# A nanobody against the hydrogenase maturation factor HypA

The target, HypA from Lolliginicoccus: MHELAITESIVDAVCEHAAGRRVRSVQVEIGALCAVVPDAMHFCFDLATAGTIADGAALDLDIITARARCKACDREFVLVDMILLCDCGSADVDVITGREMCIKSMKVG

The starting nanobody: DVQLQESGGGLVQAGGSLRLSCAASGSTSSIKSMGWWRQAPGKEREFVARIFIGGLTVLADSVKGRFTISIDSAENTLALQMNRLKPEDTAVYYCFAGAGGDYWGQGTQVTVSS

Predicted structure:
Amino acid sequence: MHELAITESIVDAVCEHAAGRRVRSVQVEIGALCAVVPDAMHFCFDLATAGTIADGAALDLDIITARARCKACDREFVLVDMILLCDCGSADVDVITGREMCIKSMKVG
Amino acid sequence: DVQLQESGGGLVQAGGSLRLSCAASGSTSSIKSMGWWRQAPGKEREFVARIFIGGLTVLADSVKGRFTISIDSAENTLALQMNRLKPEDTAVYYCFAGAGGDYWGQGTQVTVSS
Repeated sequence: MHELAITESIVDAVCEHAAGRRVRSVQVEIGALCAVVPDAMHFCFDLATAGTIADGAALDLDIITARARCKACDREFVLVDMILLCDCGSADVDVITGREMCIKSMKVG
Repeated sequence: DVQLQESGGGLVQAGGSLRLSCAASGSTSSIKSMGWWRQAPGKEREFVARIFIGGLTVLADSVKGRFTISIDSAENTLALQMNRLKPEDTAVYYCFAGAGGDYWGQGTQVTVSS
């Protein structure tokens, strides 16, 4: 399951970096193109943290808007419904944001 | 067995950029994460950045906003883009792979002059 694999990676990372301290919260940036379901992320996170030093930690998901730049007309635009197509008709676009998957911060103690 | 080969180190002025690469070979299907650690002379080895299977990344507080870690899936190559380098970034940078065991590269020297 996509969300379960991601949350297991999050828990592995935070437990490793906590250095034995209790994890209270984790802030994660996830790009809209990663296509995660927030409720599924929270459910999987609760399962993955159970019995670890991150048990009961809050998961704060910061969903990053997907943006692209068209190579044909140089417009920057928001990607809606995950279709990589500029309004000018070109599919030759660069994704600027929306593929992030990064632990931004965590609180311990 | 996983073998790691770093490249891209060198001398750069403060404020400059470098891109480190790490090529993995051998039993690469078992790799669950890859990353970078660094060690300055006379200091303990410290974490820099890590990327997990599936794309999750973690960066040390000291490099957030300046460094970006990525994998080039076409080349099976780990990369670390280092921008706005500071003299305190001077260190030997080691590529790391987690694959049922810990695997380390030989290290590449990064020197940032003021």

The site paired a target helix, bearing S9, I10, A13, E16 and H17, with a target strand running from M101 to K104. The binder, numbered sequentially here, met it mainly through CDR2. Binder R50 formed a salt bridge with E16, F52 rested on S9 and A13, and L56 spanned helix and strand. T57 made backbone hydrogen bonds with M101 and I103, and V58 lay against I103. From the framework, F47 touched H17 and K64 hydrogen-bonded to the backbone of K104.

All structures and effects described here came from computation, not from experiment. Each mutant was built on and compared with the template, meaning the best design up to that point.

## CDR3 and the helix

With G98K, the binder was predicted to grip the target better. G98 in CDR3 had made no lasting contact, and the lysine only grazed target E16. A positive charge near that glutamate may have helped, though so faint a contact explained little. This mutant became the template.

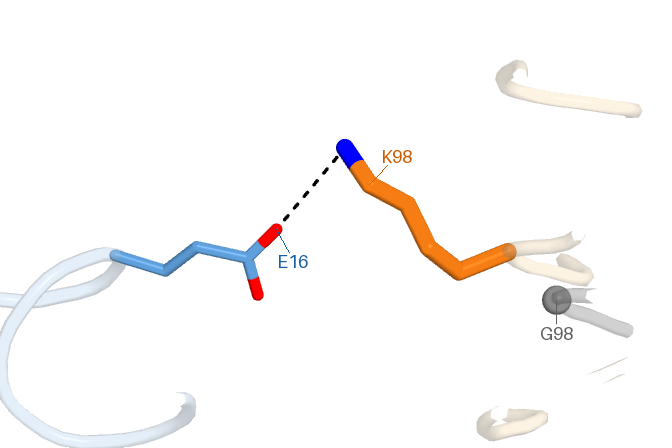
G98K beside target E16, with the old side chain in gray, the new one in orange and target residues in blue. Dashes in these pictures mark polar contacts in a single prediction; the description keeps to bonds found in a majority of the models.

## CDR2 between helix and strand

As a result of G54S + L56M, predicted affinity held about level. Binder G54 had only brushed target M101, whereas serine lay against A5 and hydrogen-bonded to S9. Methionine kept the leucine's contacts with S9, I10 and M101 through I103, and also reached V28. A flexible hydrophobic chain apparently fitted here, but the added contacts brought no net gain, and the template stayed.

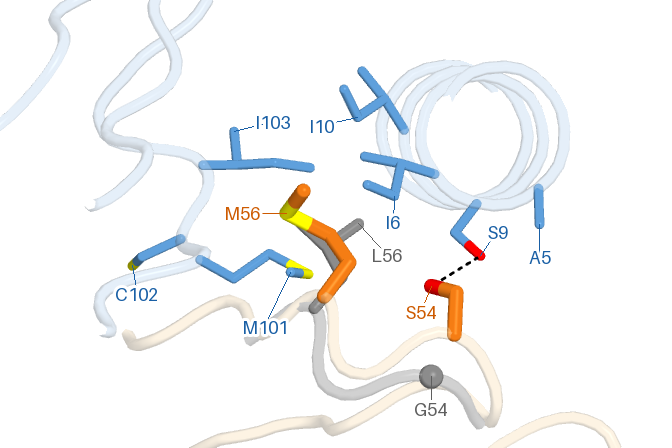
G54S + L56M among target A5, I6, S9, I10 and M101 through I103.

Following L56N + L59I, the modelled complex was far less stable. No reliable binding position emerged, so the new contacts could not be read. Binder L59 had scarcely reached target C102, while L56 had been tucked against I10, M101 and I103. A polar amide among those hydrophobic side chains was the likelier culprit, although the pair was not separated.

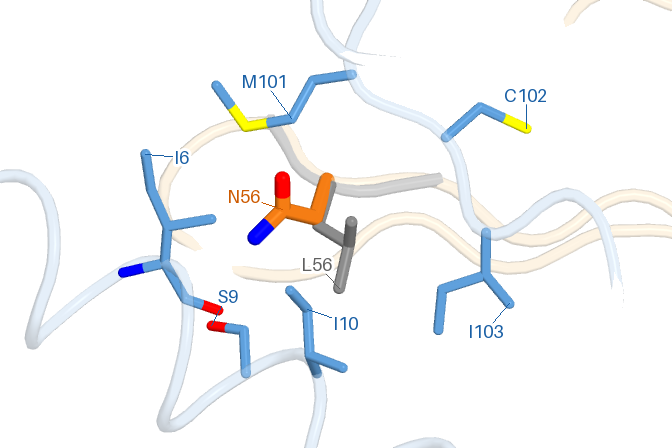
L56N overlaid on the template's pose, near target I6, S9, I10 and M101 through I103.

With G54R + T57K, the predicted grip was about the same, and neither mutation was kept. Arginine rested on target A5 without bonding to S9. Lysine lost the threonine's additional hydrogen bond to the M101 backbone but preserved the backbone pairing with M101 and I103. Such pairing uses main-chain atoms, which may explain why a very different side chain was tolerated.

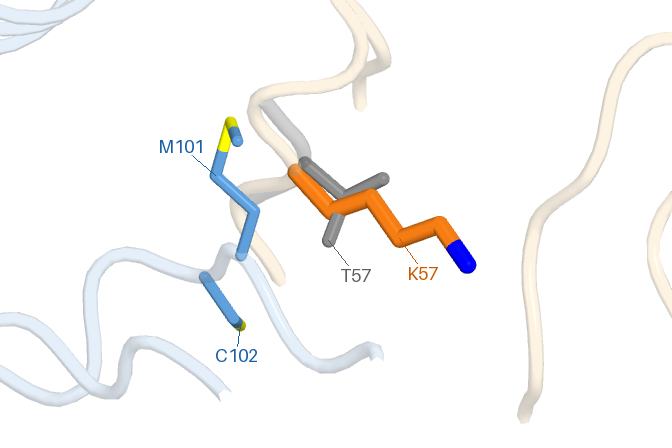
T57K next to target M101 and C102.

As a result of F52L + T57R, computed affinity fell sharply, and the binder could not be placed with confidence. The ring of F52 had covered target S9 and A13, and T57 had paired with the strand. Since position 57 had just accepted a long, positive side chain, loss of the flat aromatic surface seemed the more probable cause, though arginine could not be cleared.

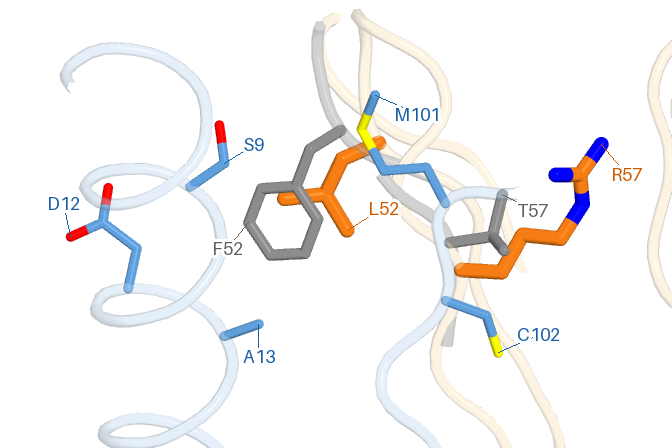
F52L + T57R with target S9, D12, A13, M101 and C102.

Following L56D + L59S, the complex was predicted to be much less stable, with no dependable geometry. Aspartate put a charge where leucine had met hydrophobic target residues, and burying a carboxylate without a partner is costly. Serine, replacing a leucine at the margin near C102, may also have contributed.

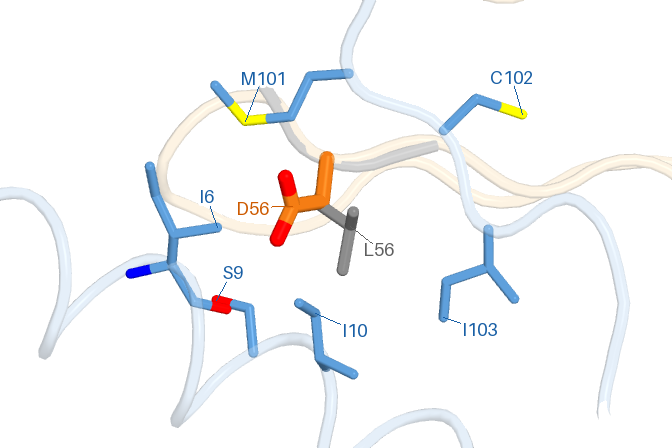
L56D superimposed on the template's pose, beside target I6, S9, I10 and M101 through I103.

With L56G + L59H, the modelled binder gripped far worse and found no convincing position. Glycine removed the side chain that had linked target I10 to the strand, presumably leaving a hollow and a looser loop. As in the earlier pairs, a simultaneous change at 59 prevented assigning the loss to 56 alone.

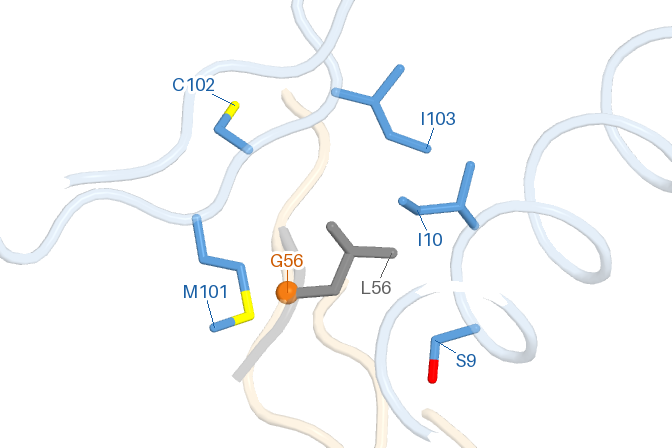
L56G laid over the template's pose, with target S9, I10 and M101 through I103.

As a result of G55L + K98N, predicted affinity dropped steeply, and the binding mode became uncertain. Binder G55 had only skimmed target M101, and K98 had only skimmed E16, so the contacts did not explain the drop. Glycine permits backbone turns that other residues resist, and CDR2 may have needed one here. Asparagine also removed the charge at 98.

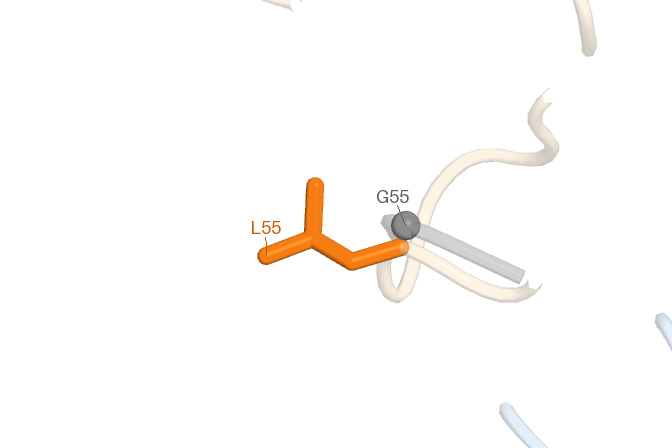
G55L, with no target residue close enough to be drawn.

## The flanks of CDR2

Following G54T + L59F, the modelled complex was far more stable. Threonine settled against target A5 and hydrogen-bonded to S9, while phenylalanine turned a glancing touch on C102 into real packing. Binder R50 also gained a salt bridge with D12, and F52 came to rest against that same residue. Serine at 54 had made similar contacts without a net gain, so the threonine's methyl group, the new ring or both may have mattered. Both mutations entered the template.

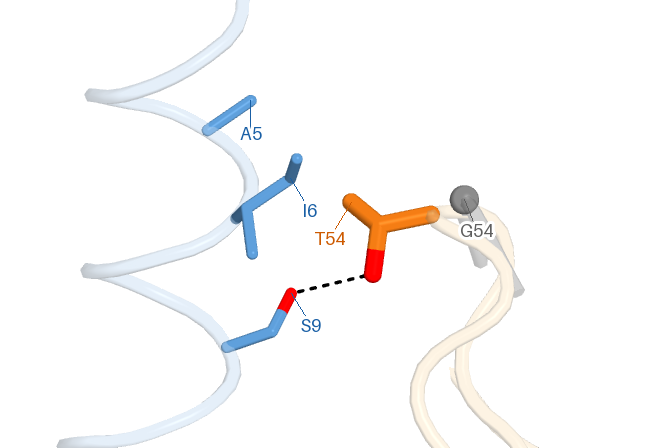
G54T facing target A5, I6 and S9.

With F52Y + V58L, the binder was expected to grip better. Tyrosine kept the ring's contacts with target S9, D12 and A13 and added hydrogen bonds to D12 and the A13 backbone. Leucine still lay against I103 but, being longer than valine, also reached H17. Each appeared to extend an existing contact without sacrificing it. Both were carried forward, and in this new template T54 also touched I6.

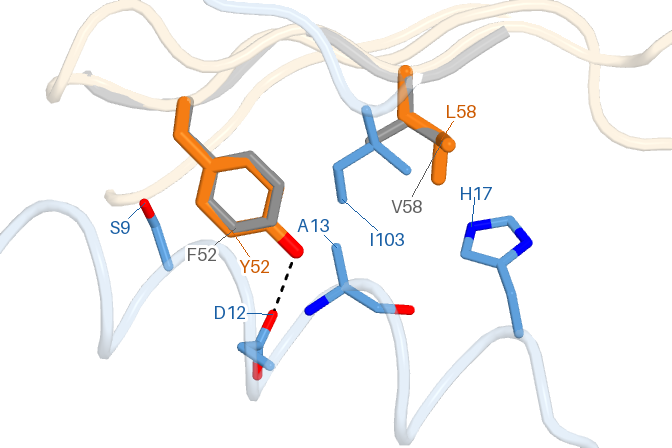
F52Y + V58L among target S9, D12, A13, H17 and I103.

As a result of L56P, computed affinity decreased greatly. Proline still touched target S9, I10 and M101 but no longer reached C102 or I103, and binder T54 slipped off I6. Its short ring probably could not fill the space between helix and strand, and may have strained the backbone. This lone mutation tied a large predicted loss directly to position 56.

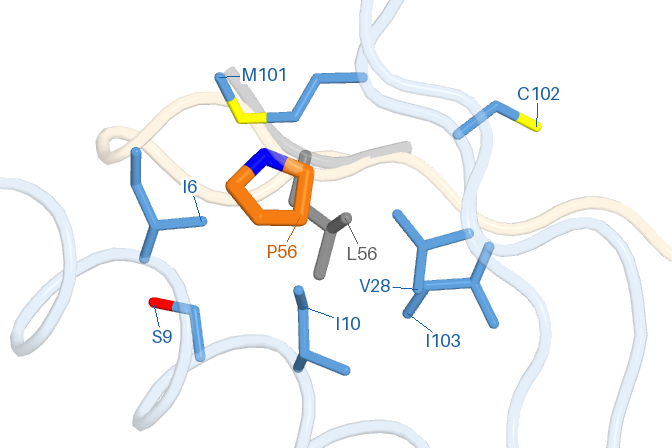
L56P with target I6, S9, I10, V28 and M101 through I103.

Following T57N, the complex was predicted to be about equally stable. Asparagine preserved the threonine's hydrogen bonds to the target strand and added contact with C102, while binder L58 picked up A13. As with lysine, the backbone pairing seemed to count for more than the side chain. The template kept T57.

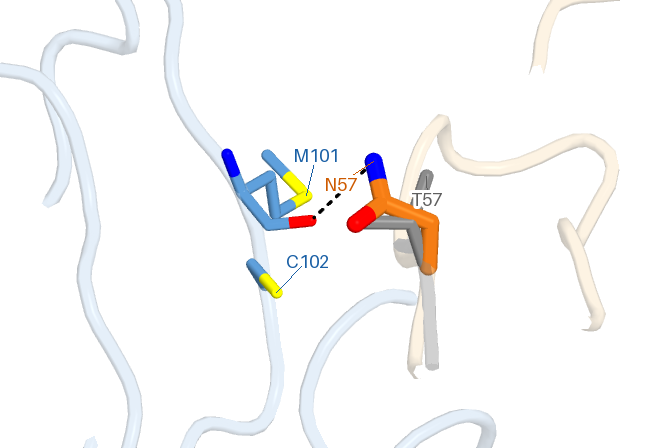
T57N alongside target M101 and C102.

## The helix face

With Y52P + G55S, the predicted grip was far worse, and no trustworthy placement was found. Proline removed both the ring that had covered target S9, D12 and A13 and its hydrogen-bonding hydroxyl. Serine replaced the glycine near M101. Either could also have distorted CDR2, and their effects could not be told apart.

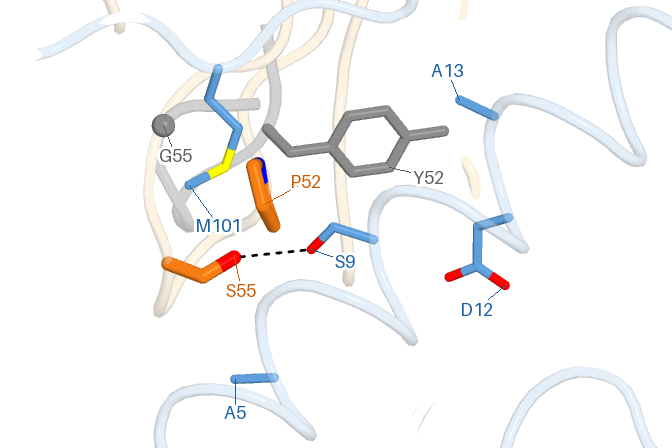
Y52P + G55S near target A5, S9, D12, A13 and M101.

As a result of R50L + T54H, modelled affinity fell a long way. Arginine had formed salt bridges with target D12 and E16, whereas leucine made no persistent contact. Histidine gave up the threonine's packing on A5 and I6 and its bond to S9, merely brushing A5, S9 and M101. Losing the charge opposite the acidic patch was plausibly the greater cost, since position 54 had earlier accepted a bulky arginine.

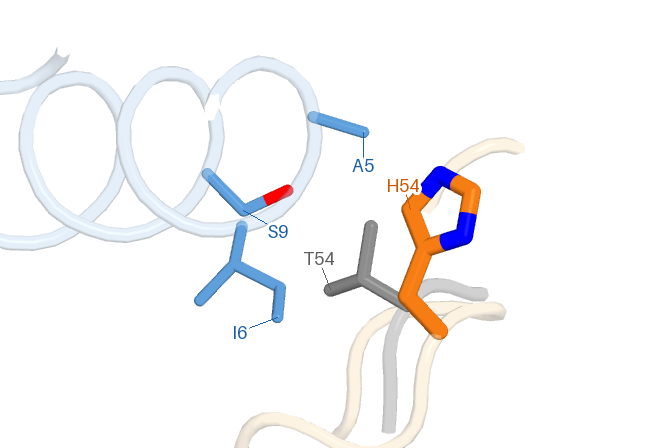
T54H beside target A5, I6 and S9.

Following T54L + L56I, the computed complex was less stable. Leucine at 54 kept target A5 but lost I6 and, lacking a hydroxyl, the bond to S9. Isoleucine at 56 kept I10, M101 and I103 but lost S9 and C102. Binder Y52 left S9 and D12 and bonded to E16, while R50 gained a hydrogen bond to H17. The loop seemed to have shifted along the helix, suggesting that shape mattered as well as hydrophobicity.

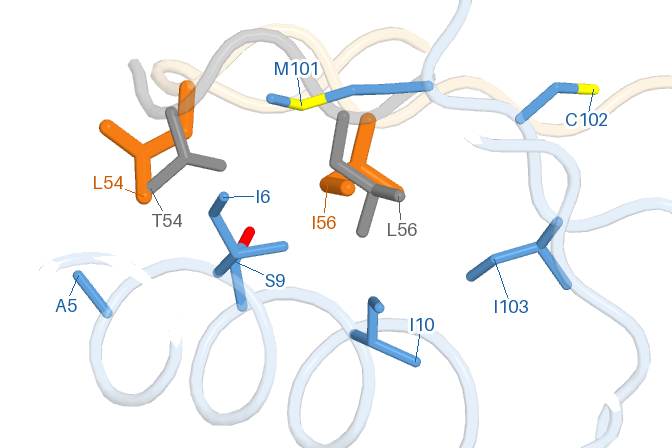
T54L + L56I among target A5, I6, S9, I10 and M101 through I103.

With Y52F + F59L, the binder was predicted to grip worse. Phenylalanine at 52 still covered target S9 and A13 but lost contact with D12 and the tyrosine's hydrogen bonds. Leucine at 59 no longer held C102, and binder T54 lost I6. Reverting both together supported the value of the pair without apportioning it, and the template stood.

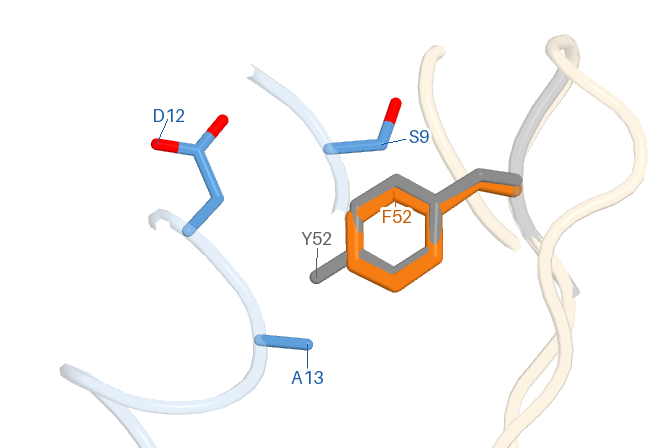
Y52F against target S9, D12 and A13.

## The whole interface

The best design carried F52Y + G54T + V58L + L59F + G98K. It was predicted to bind far better than the starting nanobody, with a confidently modelled interface.

Its sequence: DVQLQESGGGLVQAGGSLRLSCAASGSTSSIKSMGWWRQAPGKEREFVARIYITGLTLFADSVKGRFTISIDSAENTLALQMNRLKPEDTAVYYCFAKAGGDYWGQGTQVTVSS

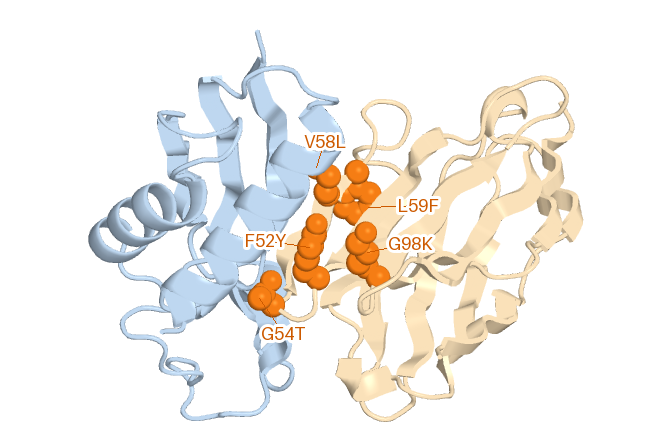
The final complex, with the target in pale blue, the binder in pale orange and side chains that differ from the start as orange spheres.

The predictions favored a binder whose CDR2 held the target's helix and strand together. At the center, they favored leucine at binder 56, or the similarly long methionine, against target I10 and M101 through I103. Along the helix, the preferred set was a positive R50 opposite D12 and E16, an aromatic Y52 bonding to D12 and A13, and a small, hydroxyl-bearing T54 at A5, I6 and S9. Along the strand, it was backbone pairing at 57, where threonine, lysine and asparagine all served, with hydrophobic L58 on I103 and H17 and aromatic F59 on C102. Lysine at 98 helped despite little contact, while framework F47 and K64 kept their contacts but went untested.

The predictions weighed most directly against proline at 56. On evidence from paired mutations, they also disfavored glycine or short polar or acidic residues there, removing the ring at 52 or the charge at 50, and replacing G55.